The starting design is a nanobody that sits against the large ribosomal subunit protein eL22 from Plasmodiophoridae. All structures and outcomes here are computed, not measured: each effect rests on how a structure predictor rates the interface.

Target: MAVTKRKTEKVPAGKKSAVKLSINCEVPVADGIFDMAAFETYLNERIKINGKTGVLGDNVVLSRDGKAVNVQCNIQFSKRYLKYLTQKFLKKHQLRDYIRVIADTKTSYKLKYFSIEKKEDEGK

Starting nanobody: QVQLQESGGGLVQAGGSLRLSCAASGSDIRRFIATWYRQAPGKQREWVATMLPNGKLFYASSVEGRFTLSRDNAKNTVYLQMNSLKPEDTAVYYCNLRRGDNQYWGQGTQVTVSS

The predicted pose of the binder on its target:
Amino acid sequence: MAVTKRKTEKVPAGKKSAVKLSINCEVPVADGIFDMAAFETYLNERIKINGKTGVLGDNVVLSRDGKAVNVQCNIQFSKRYLKYLTQKFLKKHQLRDYIRVIADTKTSYKLKYFSIEKKEDEGK
Amino acid sequence: QVQLQESGGGLVQAGGSLRLSCAASGSDIRRFIATWYRQAPGKQREWVATMLPNGKLFYASSVEGRFTLSRDNAKNTVYLQMNSLKPEDTAVYYCNLRRGDNQYWGQGTQVTVSS
């Protein structure tokens, strides 16, 4: 199959873009307030593919690795979209006031307890 | 600085009750997520119960219905009421207070449940 150059240099021709994202849930899971199975189920039901939920197929594969949830994508799936869904899950379970989604690496987030937005670490 | 003192442990027969206390000084306990853990000899530390600052409660399945977590703001103390105790509840119980990245631990109190 002949393919003319349509992309910037260094773009691999014929190779699918694969994205592997993760969210480390270790901290709130250790304190019993975050349900990993419920979170995985939520993502499976709420991730939209072509505007539709519940139709992940082979495009998005969810898995758990220790106390992290992994999202393996064969399609375009942004890190910000994962954060958005995670924040909605936290709100649904009344955890939004106590748990924040923080960037950990370029491809991962971690859940941390709410940090007070004060100049000092202690409350006033 | 925040300091914690656990108390209330001891020896009790199966089916009995104990109330553990975690008295805090140096800061108001209402600011913290309060958690009890336990550790039996030779085992990893196990989560038992958590109270959020807003009062929401969570329990491990192994203790739900038997243990009740509460606090007394005037005494600045968190309590773990343990009813219908079983030998498998035998452990050192630890109180933890968390606010953001800061955690404070007590030294632990021994609970021993005999048959």
């Amino acid at each position: 199959m002949a393919v003319t150059k349509r992309k910037t240099e260094k773009v691999p021709a014929g190779k699918k873009s694969a994205v592997k994202l993760s969210i480390n849930c270790e901290v709130p899971v250790a304190d019993g307030i975050f349900d990993m199975a419920a979170f995985e189920t939520y993502l499976n039901e709420r991730i939209k593919i072509n505007g539709k939920t519940g139709v992940l197929g082979d495009n998005v594969v969810l898995s758990r690795d220790g106390k992290a949830v992994n999202v393996q994508c064969n399609i375009q799936f942004s890190k910000r979209y994962l954060k958005y869904l995670t924040q909605k899950f936290l709100k649904k379970h009344q955890l939004r006031d106590y748990i924040r989604v923080i960037a950990d690496t370029k491809t991962s987030y971690k859940l941390k307890y709410f940090s007070i937005e004060k100049k000092e670490d202690e409350g006033k | 600085q925040v300091q914690l003192q656990e108390s209330g442990g001891g020896l009790v027969q199966a089916g009995g009750s104990l109330r553990l206390s975690c008295a805090a000084s140096g800061s108001d306990i209402r600011r913290f997520i309060a958690t009890w853990y336990r550790q039996a000899p030779g085992k990893q530390r196990e989560w038992v119960a958590t109270m959020l600052p807003n009062g929401k409660l969570f329990y491990a399945s192994s203790v739900e219905g038997r243990f009740t977590l509460s606090r007394d703001n005037a005494k600045n103390t968190v309590y773990l009421q343990m009813n219908s105790l079983k030998p498998e509840d035998t452990a050192v119980y630890y109180c933890n207070l968390r606010r953001g990245d800061n955690q404070y631990w007590g030294q632990g109190t021994q609970v021993t449940v005999s048959s």

Numbering is sequential along each chain, not by an antibody scheme. The nanobody's framework residues Tyr37 and Trp47 hydrogen-bond to target Asp31. CDR2 lies over target Ile33, His93 and Tyr98, while CDR1 and CDR3 meet the stretch from target Lys112 to Ile116.

Each variant is built on and compared with the incumbent, the best design so far. Residues belong to the nanobody unless marked as the target's.

## Variant 1

Q: What happens with Ile33→Asn in CDR1 and Asp101→Arg in CDR3?

A: The modelled interface deteriorates sharply, and no reliable pose emerges. Ile33 had rested against target Tyr113, and Asp101 had formed a salt bridge with target Lys112. Making the hydrophobic residue polar and reversing the charge could each do harm.

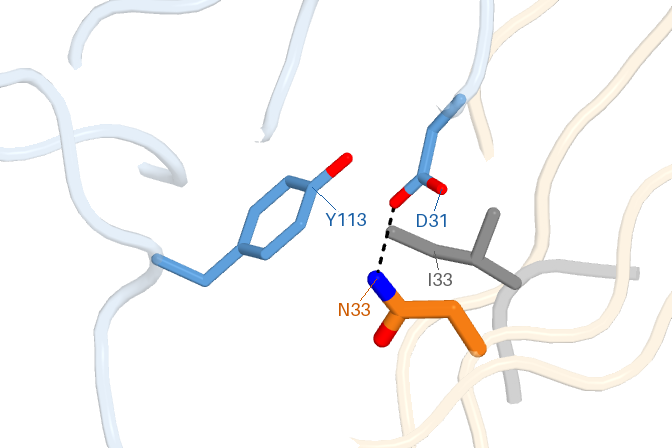
Ile33→Asn near target Asp31 and Tyr113, with the old side chain gray, the new one orange and target residues blue. These views use one predicted model apiece and draw its polar contacts as dashes; the text counts only contacts that most of the models share.

## Variant 2

Q: How do Asp28→Thr in CDR1 and Arg98→Lys in CDR3 fare?

A: This variant is predicted to bind more tightly and becomes the incumbent. Position 28 has no lasting target contact before or after. Lys98, like the arginine, forms a salt bridge with target Asp31 and lies against target Tyr113, so the contacts leave the gain unexplained.

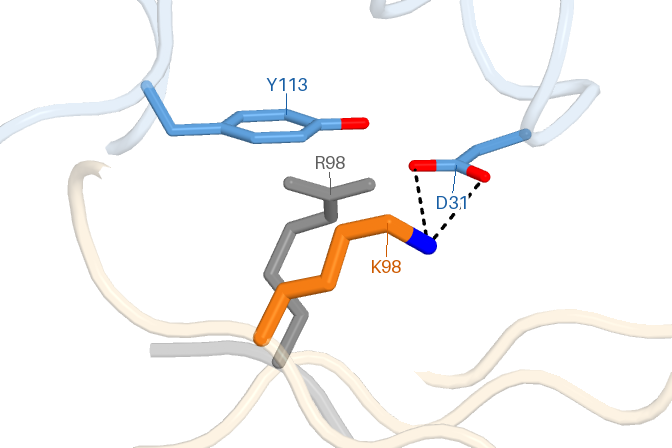
Arg98→Lys with target Asp31 and Tyr113.

## Variant 3

Q: What does Gly100→Leu do in CDR3?

A: It is predicted to weaken binding. Gly100 makes a backbone-to-backbone hydrogen bond with target Phe114, whereas leucine only packs against that residue. Glycine's flexibility and lack of a side chain probably let the backbones meet.

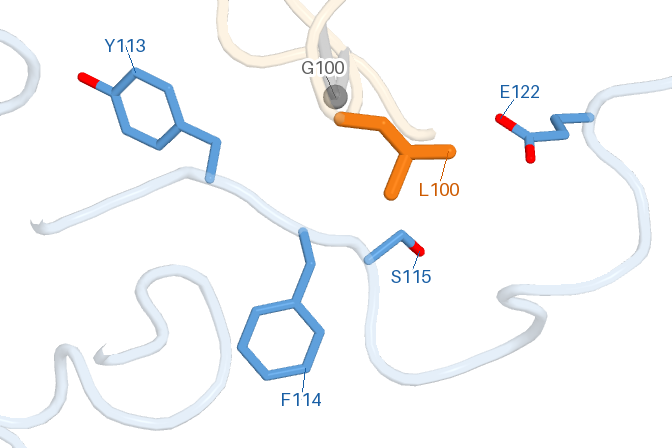
Gly100→Leu beside target Tyr113, Phe114 and Ser115.

## Variant 4

Q: Suppose Leu52→Thr in CDR2 accompanies the reversal Lys98→Arg?

A: The result is expected to be a much weaker binder. Leu52 touches target Ile33 and Tyr98, but threonine reaches only the tyrosine. Arg98 keeps the salt bridge to target Asp31. New contacts from Tyr37 to target Ala30 and Lys56 to target Gln94 do not compensate. Lost hydrophobic packing may contribute, though the swaps are not separated.

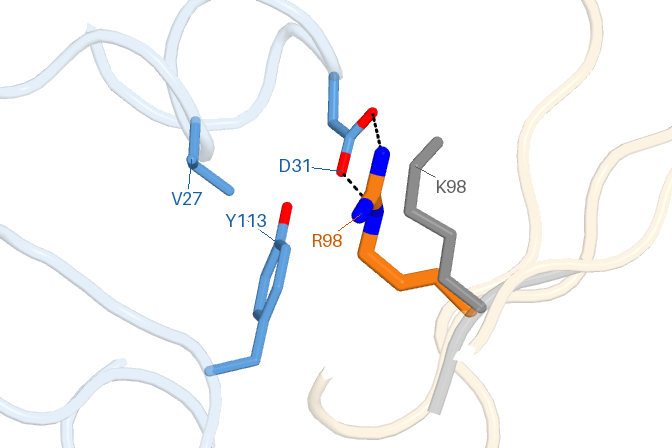
Lys98→Arg with target Val27, Asp31 and Tyr113.

## Variant 5

Q: What follows from Pro53→Ala and Asn54→Lys in CDR2?

A: Predicted binding is far weaker. Both original residues lie against target Tyr98, and Asn54 also hydrogen-bonds to it. Alanine scarcely reaches the tyrosine, while lysine packs without hydrogen bonding. Together they appear to loosen the loop's hold.

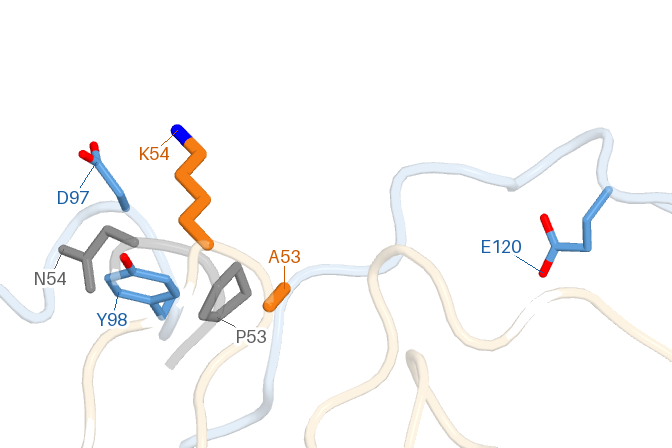
Pro53→Ala and Asn54→Lys near target Asp97 and Tyr98.

## Variant 6

Q: And Phe58→Asn, in CDR2?

A: The modelled interface deteriorates greatly. The phenyl ring covers target Ile33, whereas the small, polar asparagine just grazes target Gly32 and Ile33. Gly100 also loses its bond to target Phe114, suggesting that the effect spreads across the site.

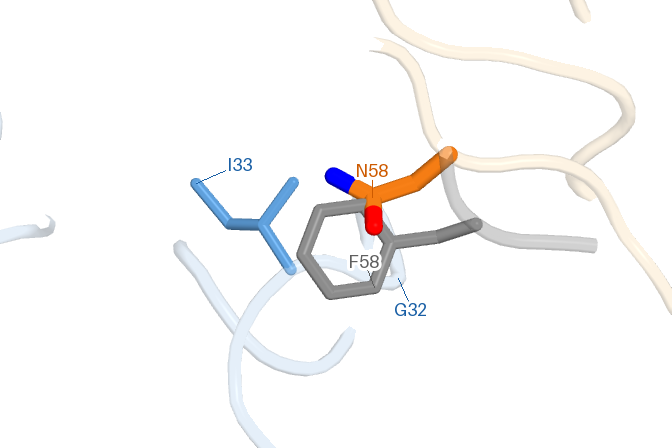
Phe58→Asn beside target Gly32 and Ile33.

## Variant 7

Q: How does Phe58→Trp compare with the incumbent?

A: It is predicted to bind more weakly. Tryptophan keeps the contact with target Ile33 and adds target Leu95, but Leu52 loses touch with that isoleucine. The larger ring may crowd out its neighbor.

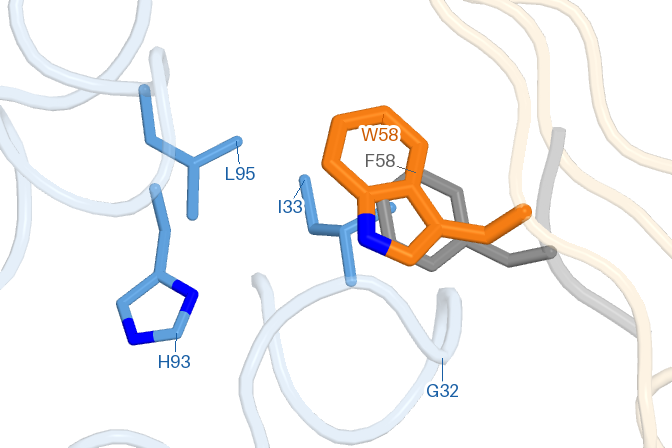
Phe58→Trp among target Gly32, Ile33, His93 and Leu95.

## Variant 8

Q: What comes of Ile33→Pro in CDR1 with Pro53→Leu in CDR2?

A: A much weaker binder is expected. Pro33 still meets target Tyr113, but Leu53 largely loses proline's contact with target Tyr98, and the pose shifts. Proline restricts the backbone, so adding or removing one could reshape either loop.

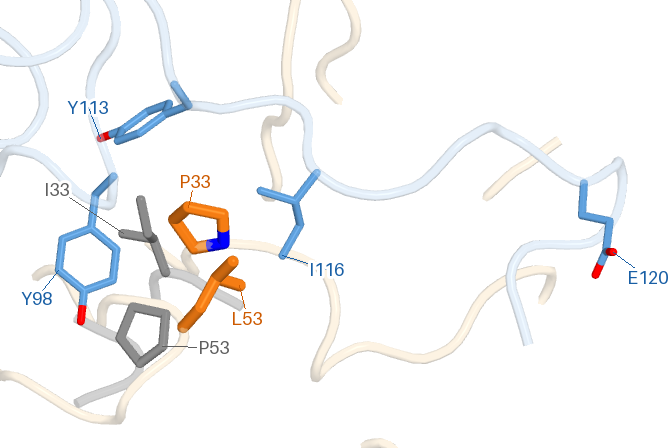
Ile33→Pro and Pro53→Leu near target Tyr98, Tyr113 and Ile116.

## Variant 9

Q: What about Phe58→Ile together with Asp101→Trp?

A: The pair is predicted to weaken binding greatly. Ile58 retains contact with target Ile33 and adds target Gly32. Trp101 trades the salt bridge with target Lys112 for packing against that lysine and target Ile102, and Gly100's backbone bond disappears. The added packing seems a poor substitute for these polar links.

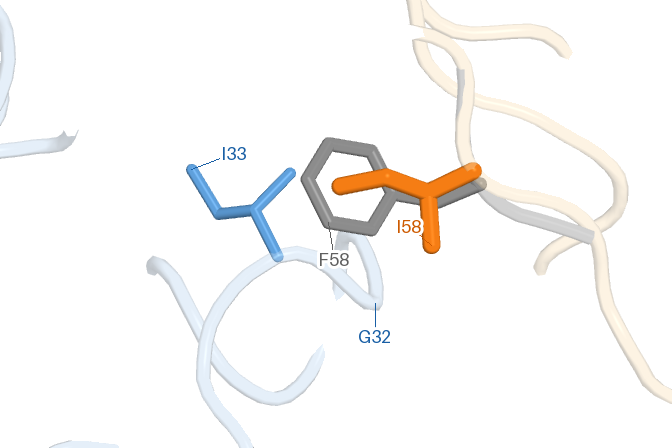
Phe58→Ile beside target Gly32 and Ile33.

## Variant 10

Q: What is the effect of Thr50→Asn in CDR2?

A: The modelled interface deteriorates severely, leaving no dependable pose. Thr50 had hydrogen-bonded to the backbone of target Asp31 while touching target Ile33. Asparagine can also donate hydrogen bonds, but its reach and shape probably do not fit.

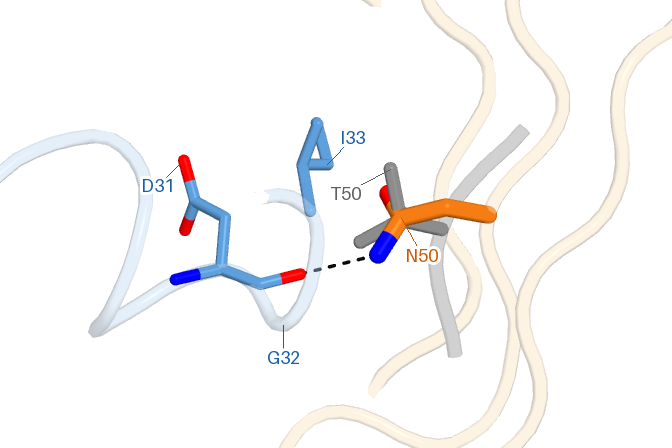
Thr50→Asn near target Asp31, Gly32 and Ile33.

## Variant 11

Q: Where does Lys56→Arg in CDR2 lead?

A: It is predicted to strengthen binding, and the variant takes over as incumbent. Both side chains hydrogen-bond to the backbone of target His93. Arginine's broad guanidinium group may offer better geometry, although the contacts alone do not show why.

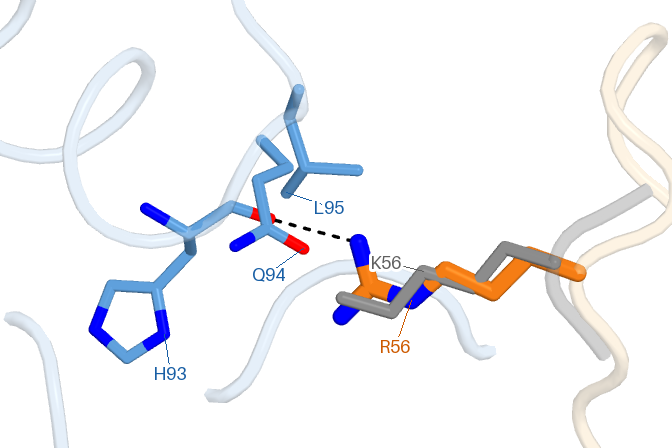
Lys56→Arg with target His93, Gln94 and Leu95.

## Variant 12

Q: What happens on making Leu52→Trp?

A: The variant is expected to be a far weaker binder and cannot be placed with confidence. Leucine had nestled against target Ile33 and Tyr98. Tryptophan is also hydrophobic, but likely too bulky for that space.

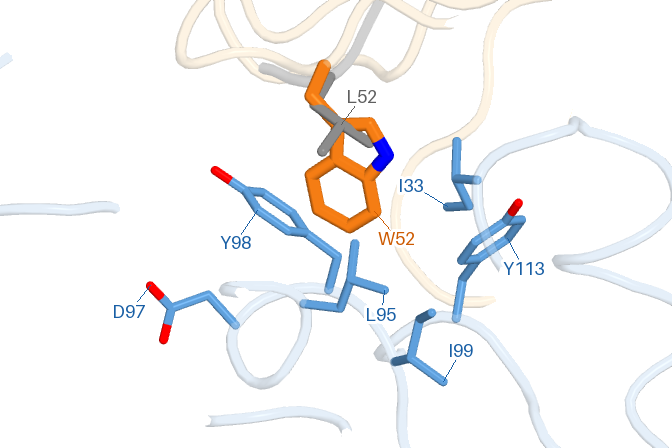
Leu52→Trp, laid onto the earlier design's pose, among target Ile33, Leu95 and Tyr98.

## Variant 13

Q: How do Phe58→Tyr in CDR2 and Arg99→Ile in CDR3 perform?

A: Predicted binding is about the same, so the incumbent stays. Tyrosine preserves the ring's packing on target Ile33. Position 99 remains marginal: arginine brushes target Phe114 and Ile116, and isoleucine brushes target Ser115 and Ile116.

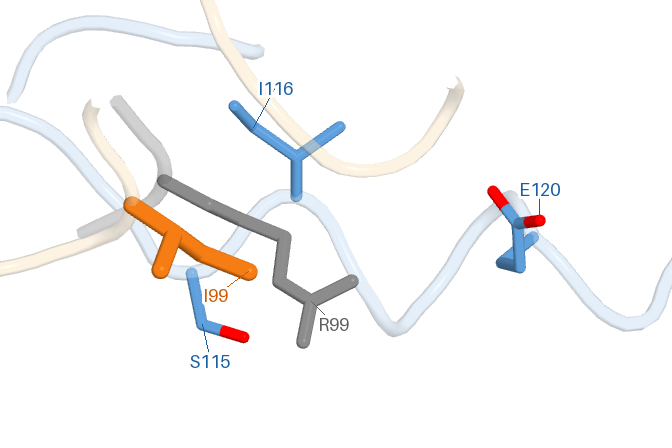
Arg99→Ile near target Ser115 and Ile116.

## Variant 14

Q: And Thr50→Ile?

A: The modelled interface deteriorates drastically, with no trustworthy pose. Isoleucine branches like threonine but is larger and lacks the hydroxyl to bond with target Asp31's backbone. Given the asparagine result, the site seems to need both threonine's compact shape and its hydroxyl.

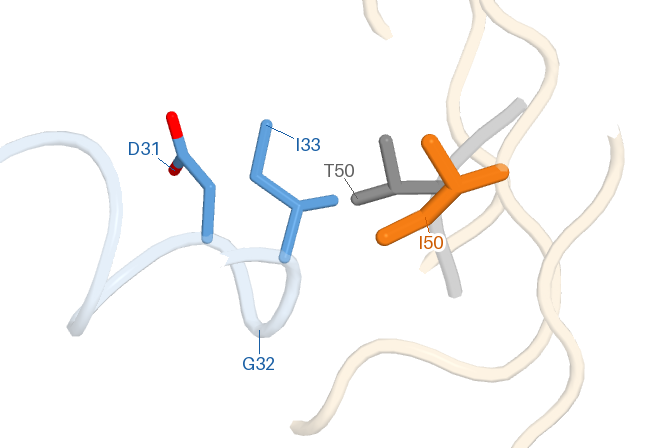
Thr50→Ile near target Asp31, Gly32 and Ile33.

## Variant 15

Q: What if Leu52→Phe is combined with Phe58→Tyr?

A: This design is predicted to bind much more weakly. Both rings touch target Ile33, Phe52 keeps target Tyr98 and adds target Leu95, and Arg56 gains contact with target Gln94. These contacts do not explain the loss. Tyr58 was tolerated in another pairing, so bulk at 52 is the likelier cause.

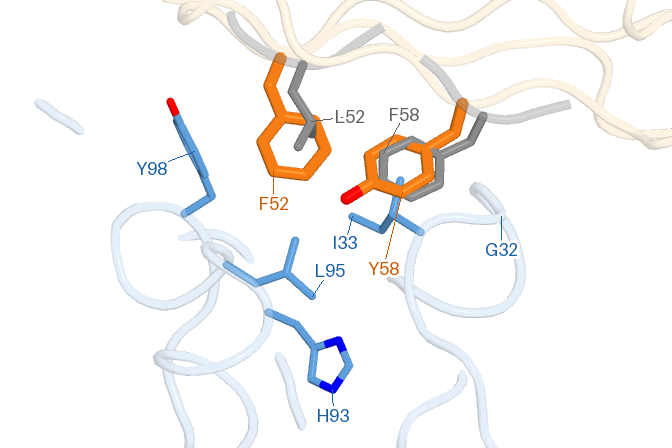
Leu52→Phe and Phe58→Tyr around target Ile33, Leu95 and Tyr98.

## Variant 16

Q: What does Arg31→Tyr do in CDR1?

A: The modelled interface is essentially unchanged, and the incumbent remains. Arginine has no persistent partner on the target, while tyrosine leans on target Ile116. This peripheral contact apparently adds little.

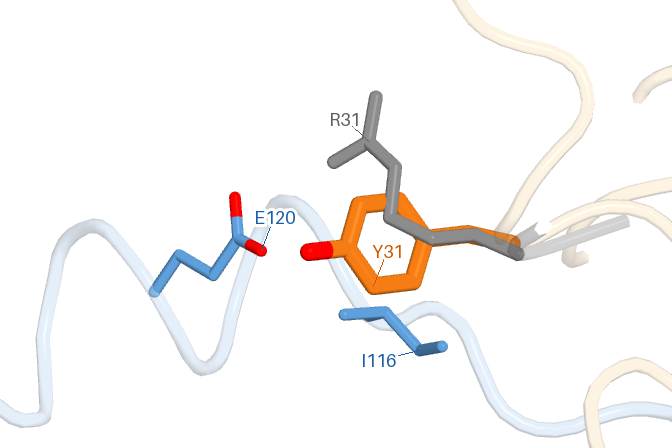
Arg31→Tyr near target Ile116 and Glu120.

## Variant 17

Q: How does CDR3 respond to Lys98→His and Arg99→Glu?

A: Expected binding holds about level, and neither swap is kept. His98 stays against target Tyr113 but gives up the salt bridge with target Asp31. Glu99 replaces arginine's glancing contacts with packing and a hydrogen bond to target Ser115. The changes may cancel, or the bridge may matter little.

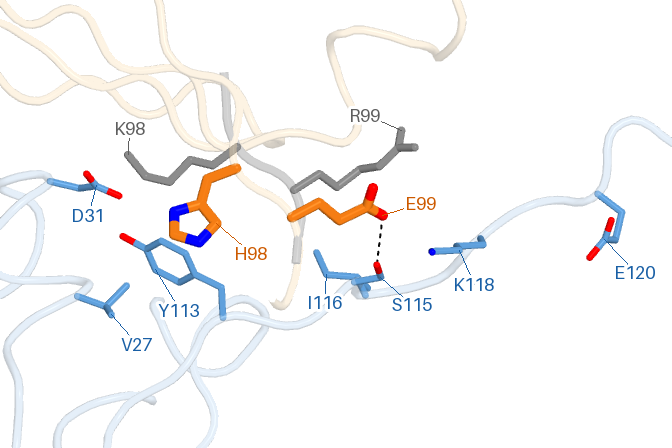
Lys98→His and Arg99→Glu near target Asp31, Tyr113 and Ser115.

## Variant 18

Q: What results from Arg31→Leu in CDR1 and Arg99→Asn in CDR3?

A: The modelled interface improves, giving a new incumbent. Where the arginines made little contact, Leu31 lies against target Glu117 and Lys118, and Asn99 packs against target Ile116 and hydrogen-bonds to its backbone. Asn54 also gains a backbone hydrogen bond with target Tyr98. The shorter, uncharged side chains may settle better here, but neither can be credited alone.

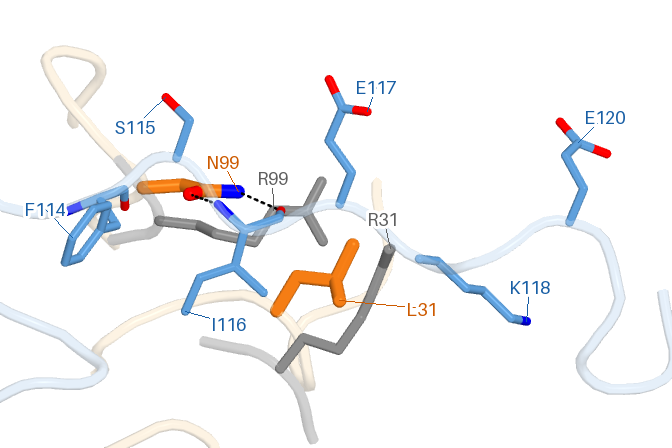
Arg31→Leu and Arg99→Asn beside target Ile116, Glu117 and Lys118.

## Variant 19

Q: What about Phe32→Asn in CDR1 with Asn102→Asp in CDR3?

A: Predicted binding hardly moves, so the incumbent stands. Neither position engages the target consistently, before or after. Leu31 picks up contact with target Ile116, without evident benefit.

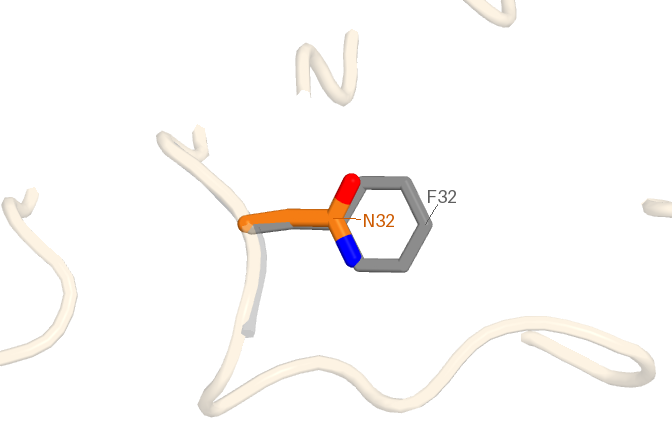
Phe32→Asn, with no target residue close enough to be drawn.

## The resulting design

Variant 18 is the best overall, carrying Asp28→Thr, Arg31→Leu, Lys56→Arg, Arg98→Lys and Arg99→Asn. It has a confidently modelled interface and is predicted to bind much more tightly than the starting nanobody.

Final nanobody: QVQLQESGGGLVQAGGSLRLSCAASGSTIRLFIATWYRQAPGKQREWVATMLPNGRLFYASSVEGRFTLSRDNAKNTVYLQMNSLKPEDTAVYYCNLKNGDNQYWGQGTQVTVSS

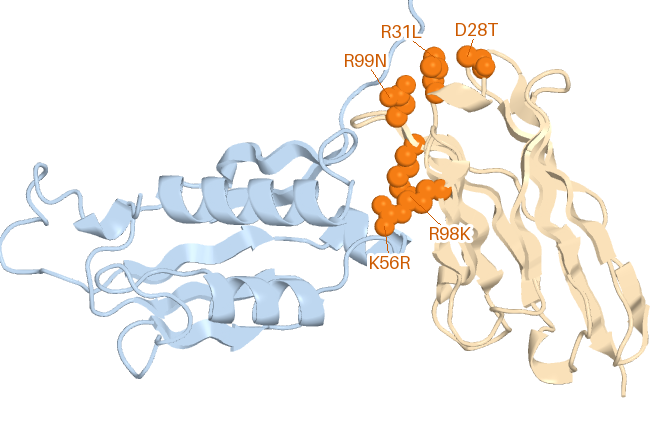
The whole final complex, target pale blue and nanobody pale orange, with side chains that differ from the start as orange spheres.

## What this target wants

The predictions favor a closely fitted CDR2 over target Ile33 and Tyr98: a small hydroxyl-bearing Thr50, a medium aliphatic Leu52, the Pro53 and Asn54 pair, and phenylalanine or perhaps tyrosine at 58. Arginine is preferred to lysine at 56, facing the backbone of target His93 and Gln94. Tyr37 and Trp47, never varied, hold target Asp31.

Along the target's stretch from Lys112 to Lys118, the favored design keeps hydrophobic Ile33, flexible Gly100 and acidic Asp101, and adds Lys98, Leu31 and Asn99. Apart from Gly100, these were tested only in paired swaps, so their individual roles are less certain.

The predictions argue against replacing Thr50, putting rings at 52, making 58 small and polar or oversized, and adding a side chain at 100. Extra packing is not enough by itself, especially when it costs an existing hydrogen bond or salt bridge.